The binder is a nanobody, and the surface it covers on its target, an RloB-like protein from Weeksellaceae, comes from two stretches of chain. One is a loop from Thr144 to Lys149, where Ala145 and Pro147 sit among lysines. The other runs from Glu193 to Val207, starting at a helix and continuing through loops, and mixes glutamates and asparagines with the greasy Ile195 and Met205.

Target sequence: MRFPNCLTLTLMEMARRINHREIKKKSAIIVDGETEKWYLTALARIEQPKYFDIKPDLVSRKDIQTCFYDLKEKLQVYDKVIWIVDLDVLLAQENSAGKGGETPLKKFLRLKEEFVKKYTNDKLEILINNPCLEYWFLLHFQETAKPYKGCSQVHKELKKHFPEYEKKEDFFVRKNIYNRLKSNLATAIKSAEKIGEFNKENEEMSVAEIYKLFHFLNIEL

Starting binder sequence: DVQLVESGGGVVQPGGSLRLSCVASGYTFDIYIMGWYRQAPGKEREKVAHIYSDGYTKYADSAKGRFTISRDESKNTVYLQMNSLRPEDTAAYYCRASAGIGNKPYWGQGTLVTVSS

A model of the two together, with the target as the first chain:
């Protein structure tokens, strides 16, 4: 069975748009899968964020080390890089043991800490969704910190609250899932903030750090 | 804050059994995971067993087949039944709870288990 490729969304240099009078810094958003790409495309169509442009940027499947190598390359081109991680998917892609019997999670966290120390918050954000993006959707309907054991369990719970939900591009983009969820967005952000950030000492707990994206984009709630 | 009080530790011969208990009390939160960790002298603390609020259980390889985690929701108590104990199981055993607010763990004070002849 093939896992989805890492997908990169690129924010275009605002200086390329004649109707803007300021030269603004370029930002890139890197995503792990098709659903993240579709969600952000839907978001961009509704919010039209300033200095933020989502483009499909398909990358081949990569192990954890290769994903960080790609991140390093993006950091040389863009003023800010935001990587949105579906933790369950990223860890499942890793098929080799790290040095000294290092688990995929330990490998990811070690590299993340290294990069975060090197590049500071104004250059780099790595936003973890554990287990996956659908947990973020669930928070639009229910404040829960339940530690879901995988994305399929989250999907079943989401369908109880959002029965029309379909994991298809048509539902996400043309029918615009973001707009359908928008009335609950402020609640979802508040819930995600309250639940908190990924903590390696509490790694089983669900988190949706994607809420921070809305602060970076200055989206009006 | 959640308070966790362990009991049931002691000295036992190899091949013997012990049952550890952990009683949770304090402020009311949704506690989603309770579990046991252990730390032998000179070693890092390691996960032994977890039980989720829905009854799902997960075990470290070293515990699988010998240890059973269970809970009594009416008493806010989690148990670790340890059978076929080996000298390698000698450690301080800590109860741990994961709640949904602030994404931080809570720890008990520990109870000592010694397996020796």
């Amino acid at each position: 069975m093939r896992f989805p490729n890492c997908l990169t969304l690129t924010l275009m240099e605002m200086a390329r748009r004649i109707n803007h009078r300021e030269i603004k810094k370029k930002s890139a958003i890197i995503v792990d899968g098709e659903t993240e790409k579709w969600y952000l495309t839907a978001l961009a169509r509704i919010e039209q964020p300033k200095y933020f442009d989502i483009k499909p940027d398909l990358v081949s499947r990569k192990d954890i080390q290769t994903c960080f190598y790609d991140l390093k390359e993006k950091l040389q081109v863009y003023d800010k890089v935001i990587w949105i991680v579906d933790l369950d998917v990223l860890l499942a892609q890793e098929n080799s043991a790290g040095k000294g019997g290092e688990t995929p999670l330990k490998k990811f966290l070690r590299l993340k800490e290294e990069f975060v120390k090197k590049y500071t918050n104004d250059k780099l954000e790595i936003l973890i969704n554990n287990p996956c993006l659908e947990y973020w959707f669930l928070l639009h309907f229910q404040e829960t910190a339940k530690p879901y054991k995988g994305c399929s369990q989250v999907h079943k719970e989401l369908k109880k609250h959002f029965p029309e939900y379909e994991k298809k591009e048509d539902f996400f983009v043309r029918k615009n899932i973001y707009n359908r969820l928008k009335s609950n967005l402020a609640t979802a952000i508040k819930s995600a903030e309250k639940i908190g950030e990924f903590n390696k000492e509490n790694e089983e707990m669900s988190v949706a750090e994607i809420y921070k994206l809305f602060h970076f984009l200055n989206i009006e709630l | 804050d959640v308070q966790l009080v362990e009991s049931g530790g002691g000295v036992v011969q190899p091949g013997g059994s012990l049952r550890l208990s952990c009683v949770a009390s304090g402020y009311t939160f949704d506690i989603y995971i309770m579990g046991w960790y252990r730390q032998a002298p000179g070693k890092e603390r390691e996960k032994v067993a977890h039980i989720y609020s829905d009854g799902y259980t997960k075990y470290a390889d070293s515990a699988k087949g010998r240890f059973t985690i269970s809970r009594d929701e009416s008493k806010n108590t989690v148990y670790l039944q340890m059978n076929s104990l080996r000298p390698e199981d000698t450690a301080a055993y800590y109860c741990r709870a994961s709640a949904g607010i602030g994404n931080k763990p809570y720890w008990g004070q520990g109870t000592l288990v010694t397996v020796s002849s």

Both chains are numbered sequentially from their first residue. Structures and effects alike are outputs of a structure prediction model, and no experiment has confirmed them.

In the starting binder, Tyr32 and Ile33 (CDR1) and Tyr52 (CDR2) cover the target's Pro147 region, Asp54 forms a salt bridge with Lys149, and CDR3 lies along the target's 194–205 stretch. Each variant below is compared with the parent, the best design so far.

## Variant 1: positions 56, 100 and 101

True or false: p.Tyr56Glu + p.Gly100Tyr + p.Ile101Asn would boost the binder's affinity for the target.

False; predicted affinity goes down sharply, and the parent stays. In the parent, Tyr56 (CDR2) packs against the target's Lys149, Ile101 (CDR3) packs against Lys194, and Gly100 only grazes its neighbors. The variant gets no trustworthy placement, so its new contacts can't be read. The bulk of Tyr where glycine had no side chain may be part of the trouble, but three mutations share the blame.

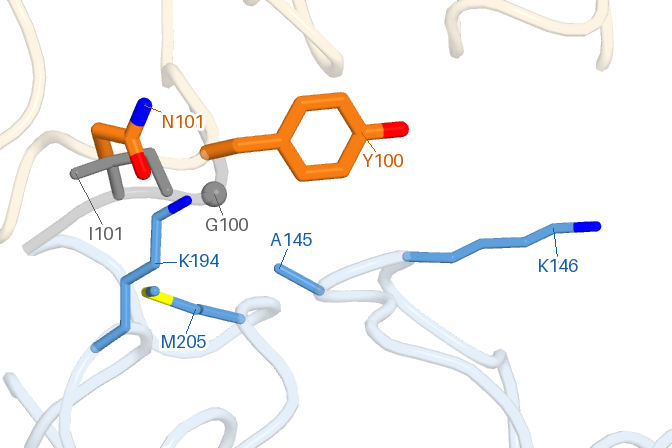
Close-up of p.Gly100Tyr and p.Ile101Asn near the target's Ala145, Lys146, Lys194 and Met205, with the old side chains gray, the new ones orange and the target's residues blue. Throughout, dashed lines are the polar contacts of just the one model drawn; some don't hold up in repeat predictions, and the text doesn't count them.

## Variant 2: positions 52, 55 and 103

Tell me whether p.Tyr52Phe + p.Gly55Asp + p.Asn103Gly affects how the binder binds the target.

It seems to: predicted binding weakens greatly, and the parent is kept. Asn103, in CDR3, is the parent's busiest residue. Its side chain hydrogen-bonds to Asn202 and to the backbone of Glu197, while its own backbone bonds to Ile195 and Asn199. Gly has no side chain to make the first two bonds, a likely cost. Tyr52 packs on Pro147 and Lys149, and Gly55 has no steady contact. No confident complex emerges, so the three effects can't be separated.

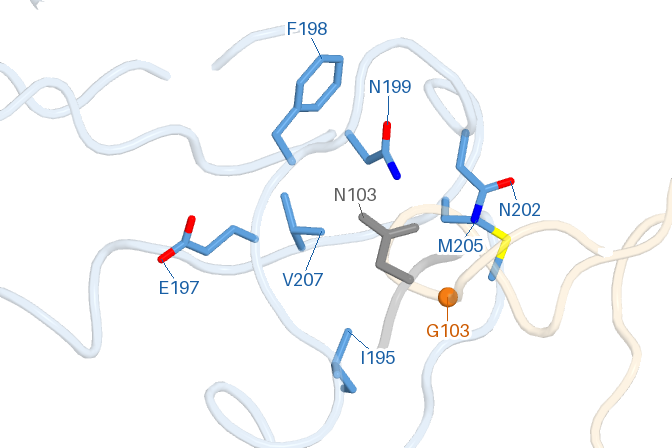
Close-up of p.Asn103Gly, laid onto the parent's pose, near the target's Ile195, Glu197, Asn199 and Asn202.

## Variant 3: positions 33, 56 and 104

Hey, p.Ile33Pro + p.Tyr56Gly + p.Lys104Arg: good idea or bad idea for binding?

Bad idea; predicted binding drops a long way, and the parent stands. Ile33 (CDR1) nestles against the target's Pro147, Glu204 and Met205, Tyr56 lies on Lys149, and Lys104 merely brushes Asn199 and Asn202. The model can't place this variant reliably. Pro is smaller than Ile and probably fills that greasy spot less well, though the loss can't be pinned on it alone.

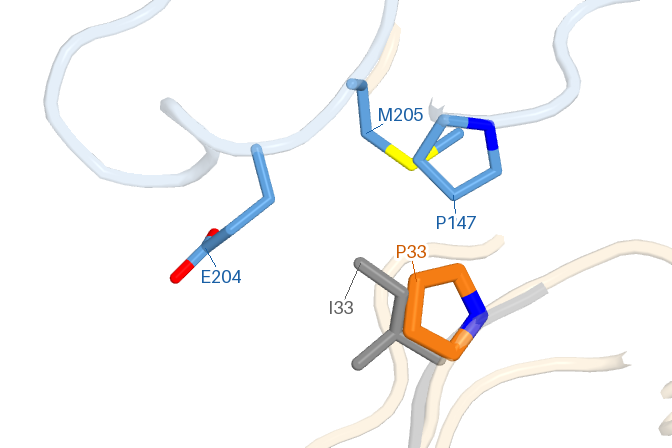
Close-up of p.Ile33Pro, laid onto the parent's pose, near the target's Pro147, Glu204 and Met205.

## Variant 4: position 102

Were the binder to carry p.Gly102Met, how would it fare against the target relative to the running best?

Likely much worse than the reference, which remains the parent. Gly102 sits in CDR3, and its backbone hydrogen-bonds with the backbone of the target's Lys194. With Met there, the prediction finds no dependable arrangement. This mutation is alone, so the predicted loss is its own. A long side chain replacing none at all may be hard to fit in this particular parent.

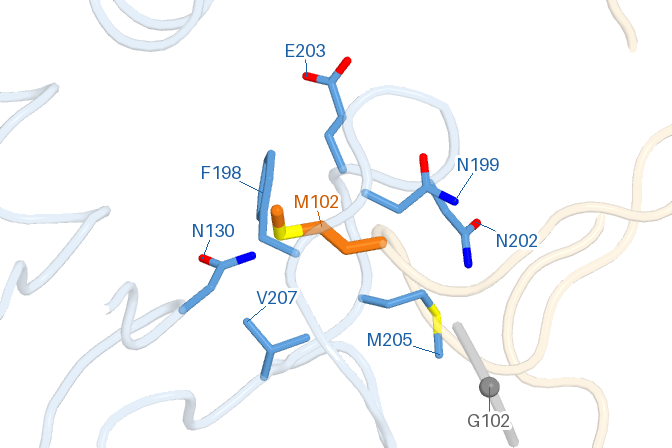
Close-up of p.Gly102Met, laid onto the parent's pose, near the target's Phe198, Asn199, Asn202 and Met205.

## Variant 5: positions 54 and 100

True or false: p.Asp54Pro + p.Gly100Gln would boost the binder's affinity for the target.

False; predicted affinity goes down by a large margin, and the parent holds its place. Asp54, in CDR2, forms a salt bridge with the target's Lys149, whereas Gly100 only skims Ala145, Lys194, Ile195 and Met205. No pose can be trusted for the variant. Pro carries no charge to offer Lys149, which plausibly hurts, but Gln100 changes at the same time.

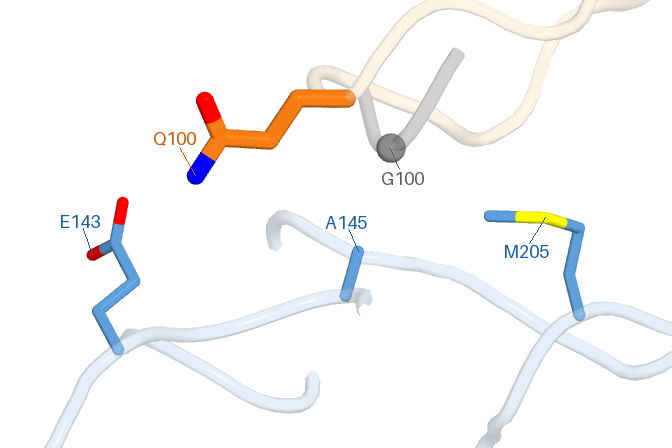
Close-up of p.Gly100Gln, laid onto the parent's pose, near the target's Glu143, Ala145 and Met205.

## Variant 6: positions 32 and 103

Tell me whether p.Tyr32Trp + p.Asn103Asp affects how the binder binds the target.

It seems to: predicted binding weakens severely, and the parent is unchanged. Tyr32 (CDR1) packs across the target's Ala145, Lys146, Pro147 and Met205, and Asn103 holds its network of hydrogen bonds. The variant's placement is too uncertain to read. Asp is close to Asn in size but lacks its neutral amide, which may upset that network. Nothing here separates this from the effect of Trp32.

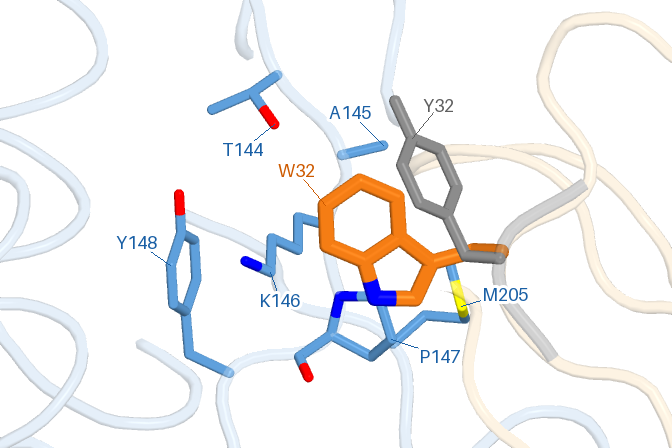
Close-up of p.Tyr32Trp, laid onto the parent's pose, near the target's Ala145, Lys146, Pro147 and Met205.

## Variant 7: positions 32, 33 and 52

Hey, p.Tyr32Thr + p.Ile33Arg + p.Tyr52Ile: good idea or bad idea for binding?

Bad idea; predicted binding falls heavily, and the parent survives. All three parent residues touch the target's Pro147, with Tyr32 also covering Ala145 and Met205, Ile33 reaching Glu204 and Met205, and Tyr52 reaching Lys149. The model commits to no pose for the variant. Losing two aromatic rings from one patch probably matters, though Arg33 may contribute as well.

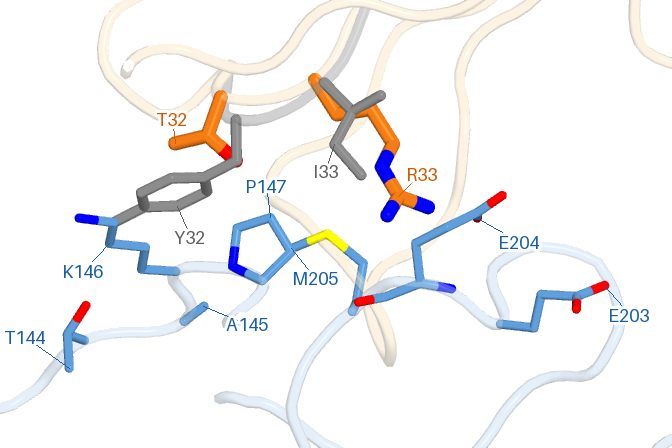
Close-up of p.Tyr32Thr and p.Ile33Arg, laid onto the parent's pose, near the target's Ala145, Pro147, Glu204 and Met205.

## Variant 8: position 100

Were the binder to carry p.Gly100Ala, how would it fare against the target relative to the running best?

Likely worse than the reference, so the parent stays. Ala100 still only grazes Ala145, Ile195 and Met205. The change shows next door in CDR3, where Gly102 and Asn103 lose their backbone hydrogen bonds with the target's Lys194 and Ile195. The binder's Lys47 gains a salt bridge with Glu203, evidently too little to compensate. Even one added methyl group seems to disturb this part of the loop.

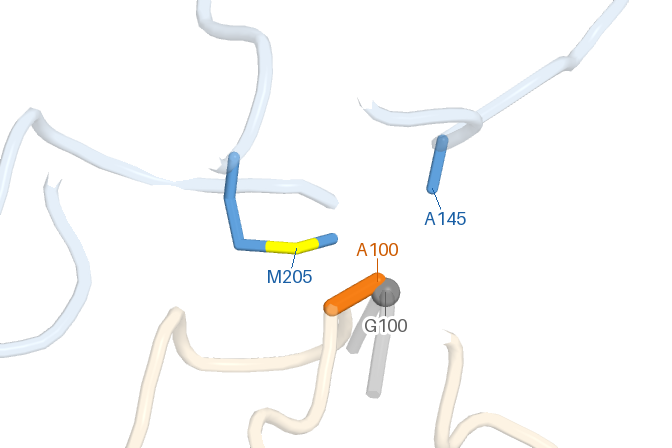
Close-up of p.Gly100Ala near the target's Ala145 and Met205.

## Variant 9: position 58

True or false: p.Lys58Glu would boost the binder's affinity for the target.

True, predicted affinity goes up, and this variant becomes the new parent. Position 58 lies at the end of CDR2 and has no steady contact with the target either before or after the mutation. The only recorded change is a loss, as Tyr52 stops packing on Lys149. The mutation reverses a charge, but the contacts don't explain why that should help.

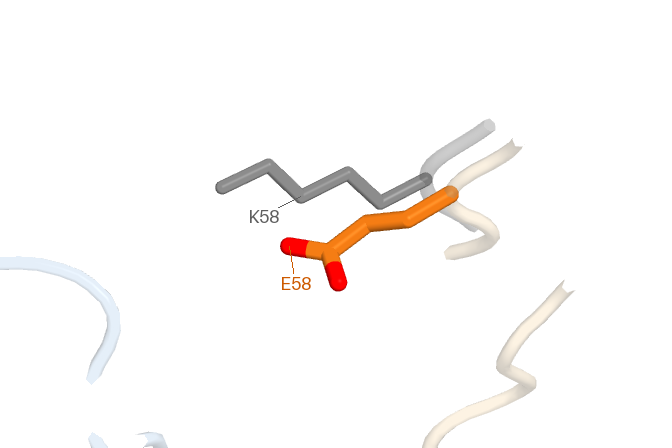
Close-up of p.Lys58Glu, with no target residue close enough to be drawn.

## Variant 10: positions 56, 100 and 101

Tell me whether p.Tyr56Gln + p.Gly100Pro + p.Ile101Thr affects how the binder binds the target.

It seems to: predicted binding weakens, and the Glu58 parent is retained. The whole binder shifts. Gln56 still packs on Lys149, but Thr101 leaves Lys194 for Ile195, Met205 and Val207, and Pro100 now grazes Asn202. Asp54 loses its salt bridge with Lys149, and Ser98 its hydrogen bond to Asn202. Arg96 gains a salt bridge with Glu204. Stiff Pro in place of flexible Gly may reshape the loop, but the mutations come as a set.

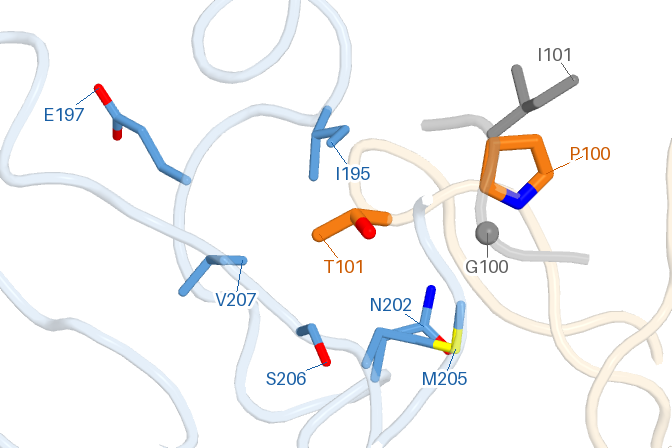
Close-up of p.Gly100Pro and p.Ile101Thr, with the old binder laid onto the new pose, near the target's Ile195, Asn202, Met205 and Val207.

## Variant 11: positions 99, 102 and 105

Hey, p.Ala99Ser + p.Gly102Met + p.Pro105Ile: good idea or bad idea for binding?

Good idea, predicted affinity rises, and this variant is the next parent. Met102 keeps the backbone bond with Lys194, adds one with Ile195, and packs on Gly196. Ile105 covers Glu201 as well as Asn202, and Ser99 just grazes Asn202 and Met205. Asp54's salt bridge with Lys149 and Arg96's bond to Asn202 disappear. More greasy surface in CDR3 may outweigh them. Met102 failed alone in an earlier parent, so its company or background seems to matter.

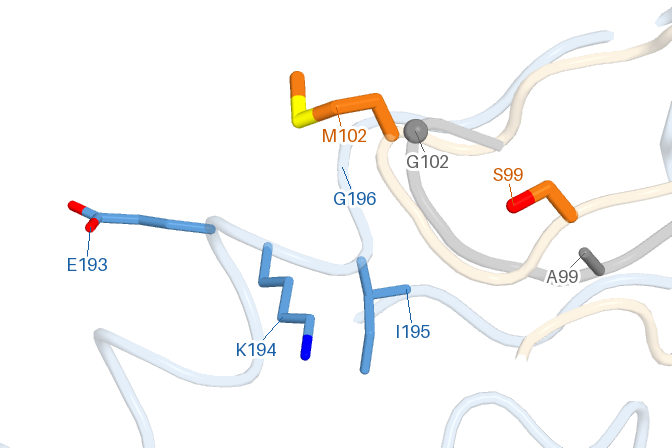
Close-up of p.Ala99Ser and p.Gly102Met near the target's Glu193, Lys194, Ile195 and Gly196.

## Variant 12: positions 99, 101 and 102

Were the binder to carry p.Ser99Arg + p.Ile101Pro + p.Met102Arg, how would it fare against the target relative to the running best?

Likely worse than the reference, and the parent remains. Arg102 keeps both backbone bonds but no longer packs on Gly196, and Arg99 touches nothing steadily. Pro101 adds Ile195 to its packing on Lys194. Asp54 and Arg96 regain their lost bonds, yet Asn103 gives up its backbone bonds to Ile195 and Asn199. Placing positive Arg102 beside Lys194 may be unfavorable, though no single mutation can be blamed.

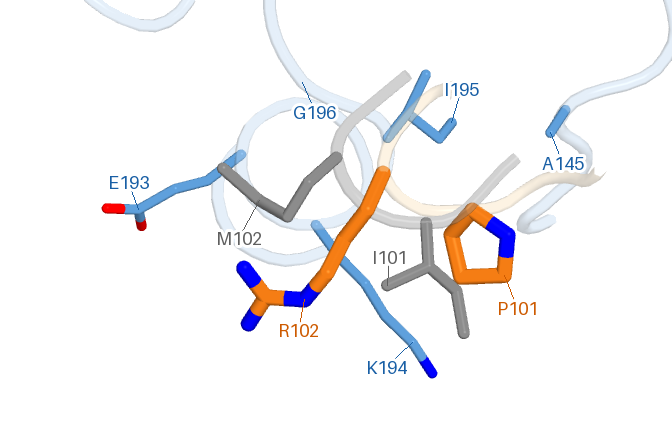
Close-up of p.Ile101Pro and p.Met102Arg near the target's Ala145, Lys194, Ile195 and Gly196.

## Variant 13: positions 52 and 102

True or false: p.Tyr52Gly + p.Met102Ile would boost the binder's affinity for the target.

False; predicted affinity goes down steeply, and the parent is not replaced. Tyr52 packs on the target's Pro147 and Lys149, while Met102 bonds through its backbone to Lys194 and Ile195 and packs on Gly196. The variant yields no reliable complex. Gly52 has no ring to lay on Pro147, a probable loss, but Ile102 could share responsibility.

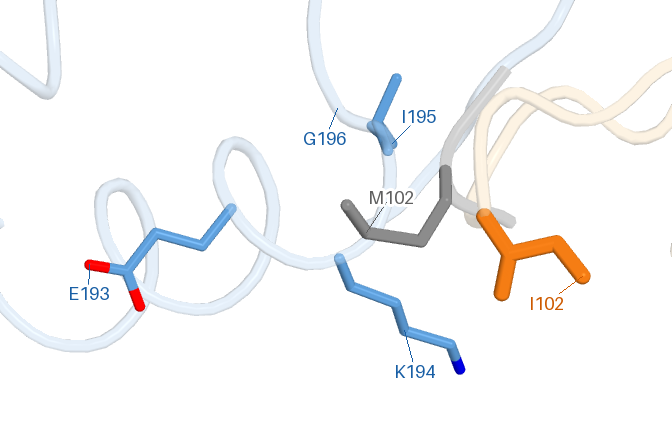
Close-up of p.Met102Ile, laid onto the parent's pose, near the target's Glu193, Lys194, Ile195 and Gly196.

## Variant 14: positions 29 and 101

Tell me whether p.Phe29Ser + p.Ile101Val affects how the binder binds the target.

It seems to: predicted binding improves, and the variant takes over as parent. Position 29, in CDR1, has no steady contact with the target as Phe or as Ser. Val101 packs on Lys194 just as Ile101 did, with a slightly smaller side chain of the same greasy kind. The contacts therefore don't explain the gain, nor do they show which mutation brings it.

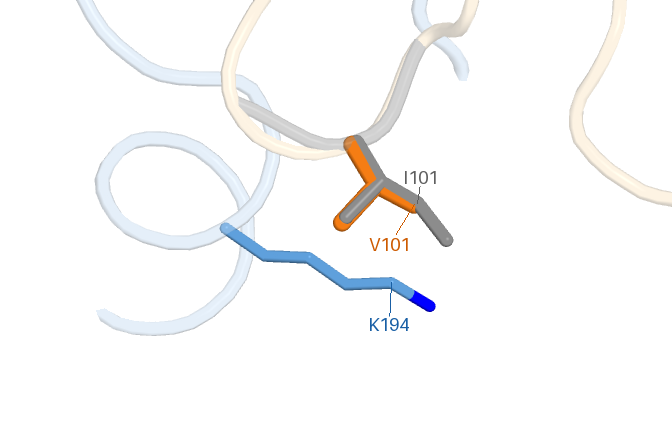
Close-up of p.Ile101Val near the target's Lys194.

## Variant 15: position 32

Hey, p.Tyr32Trp: good idea or bad idea for binding?

Neither, really. Predicted binding holds steady, and the parent is kept. Its Tyr32 packs on Ala145, Lys146, Pro147 and Met205, and its side chain also hydrogen-bonds to the backbone of Ala145. Trp32 loses that bond but packs on the same four residues. Its larger aromatic surface may make up the difference.

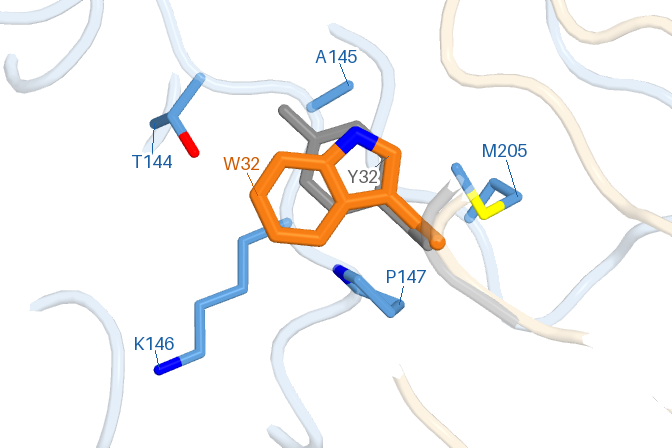
Close-up of p.Tyr32Trp near the target's Ala145, Lys146, Pro147 and Met205.

## Variant 16: position 54

Were the binder to carry p.Asp54Trp, how would it fare against the target relative to the running best?

Likely worse than the reference, so the parent keeps its position. In this parent Asp54 only grazes Lys146. Trp54 packs on Lys146 and Pro147, which looks like a gain, but Met102 stops packing on Lys194 across the interface. Removing a negative charge from a lysine-rich neighborhood may also cost something. More contact at one position does not guarantee a better prediction.

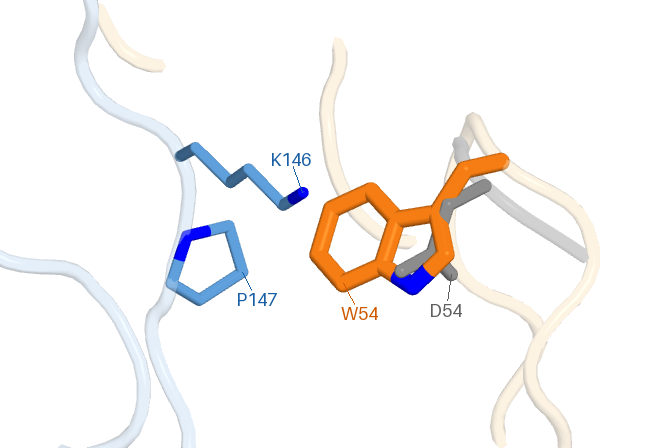
Close-up of p.Asp54Trp near the target's Lys146 and Pro147.

## Variant 17: position 56

True or false: p.Tyr56Ser would boost the binder's affinity for the target.

False; predicted affinity stays level, and the parent is not replaced. Ser56 is too short to keep Tyr56's packing on Lys149 and makes no steady contact. Elsewhere, the binder's Asp30 gains a salt bridge with Lys194, which may offset the loss.

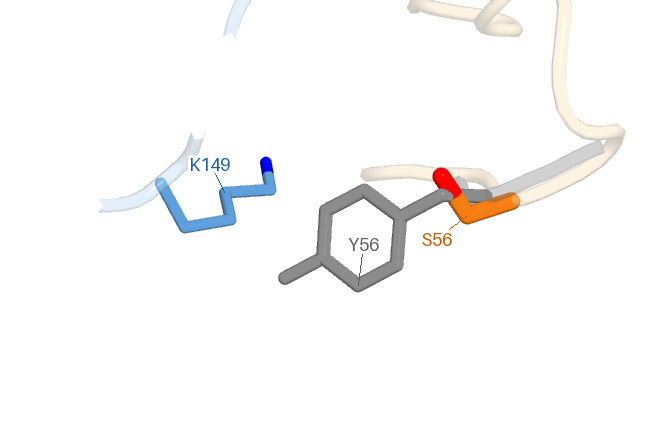
Close-up of p.Tyr56Ser near the target's Lys149.

## What this target wants from a binder

The best design overall is variant 14, which carries Ser29, Glu58, Ser99, Val101, Met102 and Ile105. It is predicted to bind far better than the starting binder.

Final binder sequence: DVQLVESGGGVVQPGGSLRLSCVASGYTSDIYIMGWYRQAPGKEREKVAHIYSDGYTEYADSAKGRFTISRDESKNTVYLQMNSLRPEDTAAYYCRASSGVMNKIYWGQGTLVTVSS

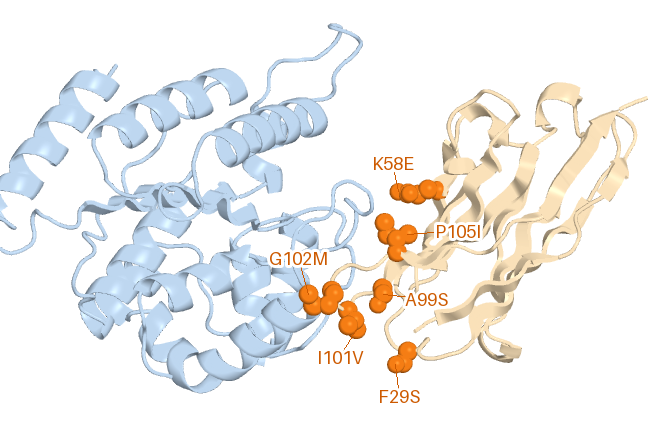
The whole final complex, with the target pale blue, the binder pale orange and the side chains that differ from the start shown as orange spheres.

Against the target's Pro147 and Met205, the predictions favor an aromatic residue at 32, where Tyr and Trp do equally well, and greasy Ile at 33. Tyr52 belongs to the same patch. Phe, Ile and Gly there all appear in losing variants, though never alone. Near the lysines, Asp54 is worth keeping, since Trp alone does worse, while position 56 tolerates Ser.

In CDR3, Asn103 looks like the anchor, bonding through both side chain and backbone. Gly and Asp there each accompany large losses, always with other mutations. Position 100 should stay Gly, as even Ala is predicted to hurt. Val or Ile suits 101, facing Lys194. Met102 and Ile105 add useful greasy contact in the final design, but Met102 depends on its setting. Glu58 helps by itself for reasons the contacts leave open, since it ends up near the like-charged Glu204. What to avoid, on these predictions, is bulk at 100, lost rings around Pro147, and the assumption that a mutation behaves the same in every parent.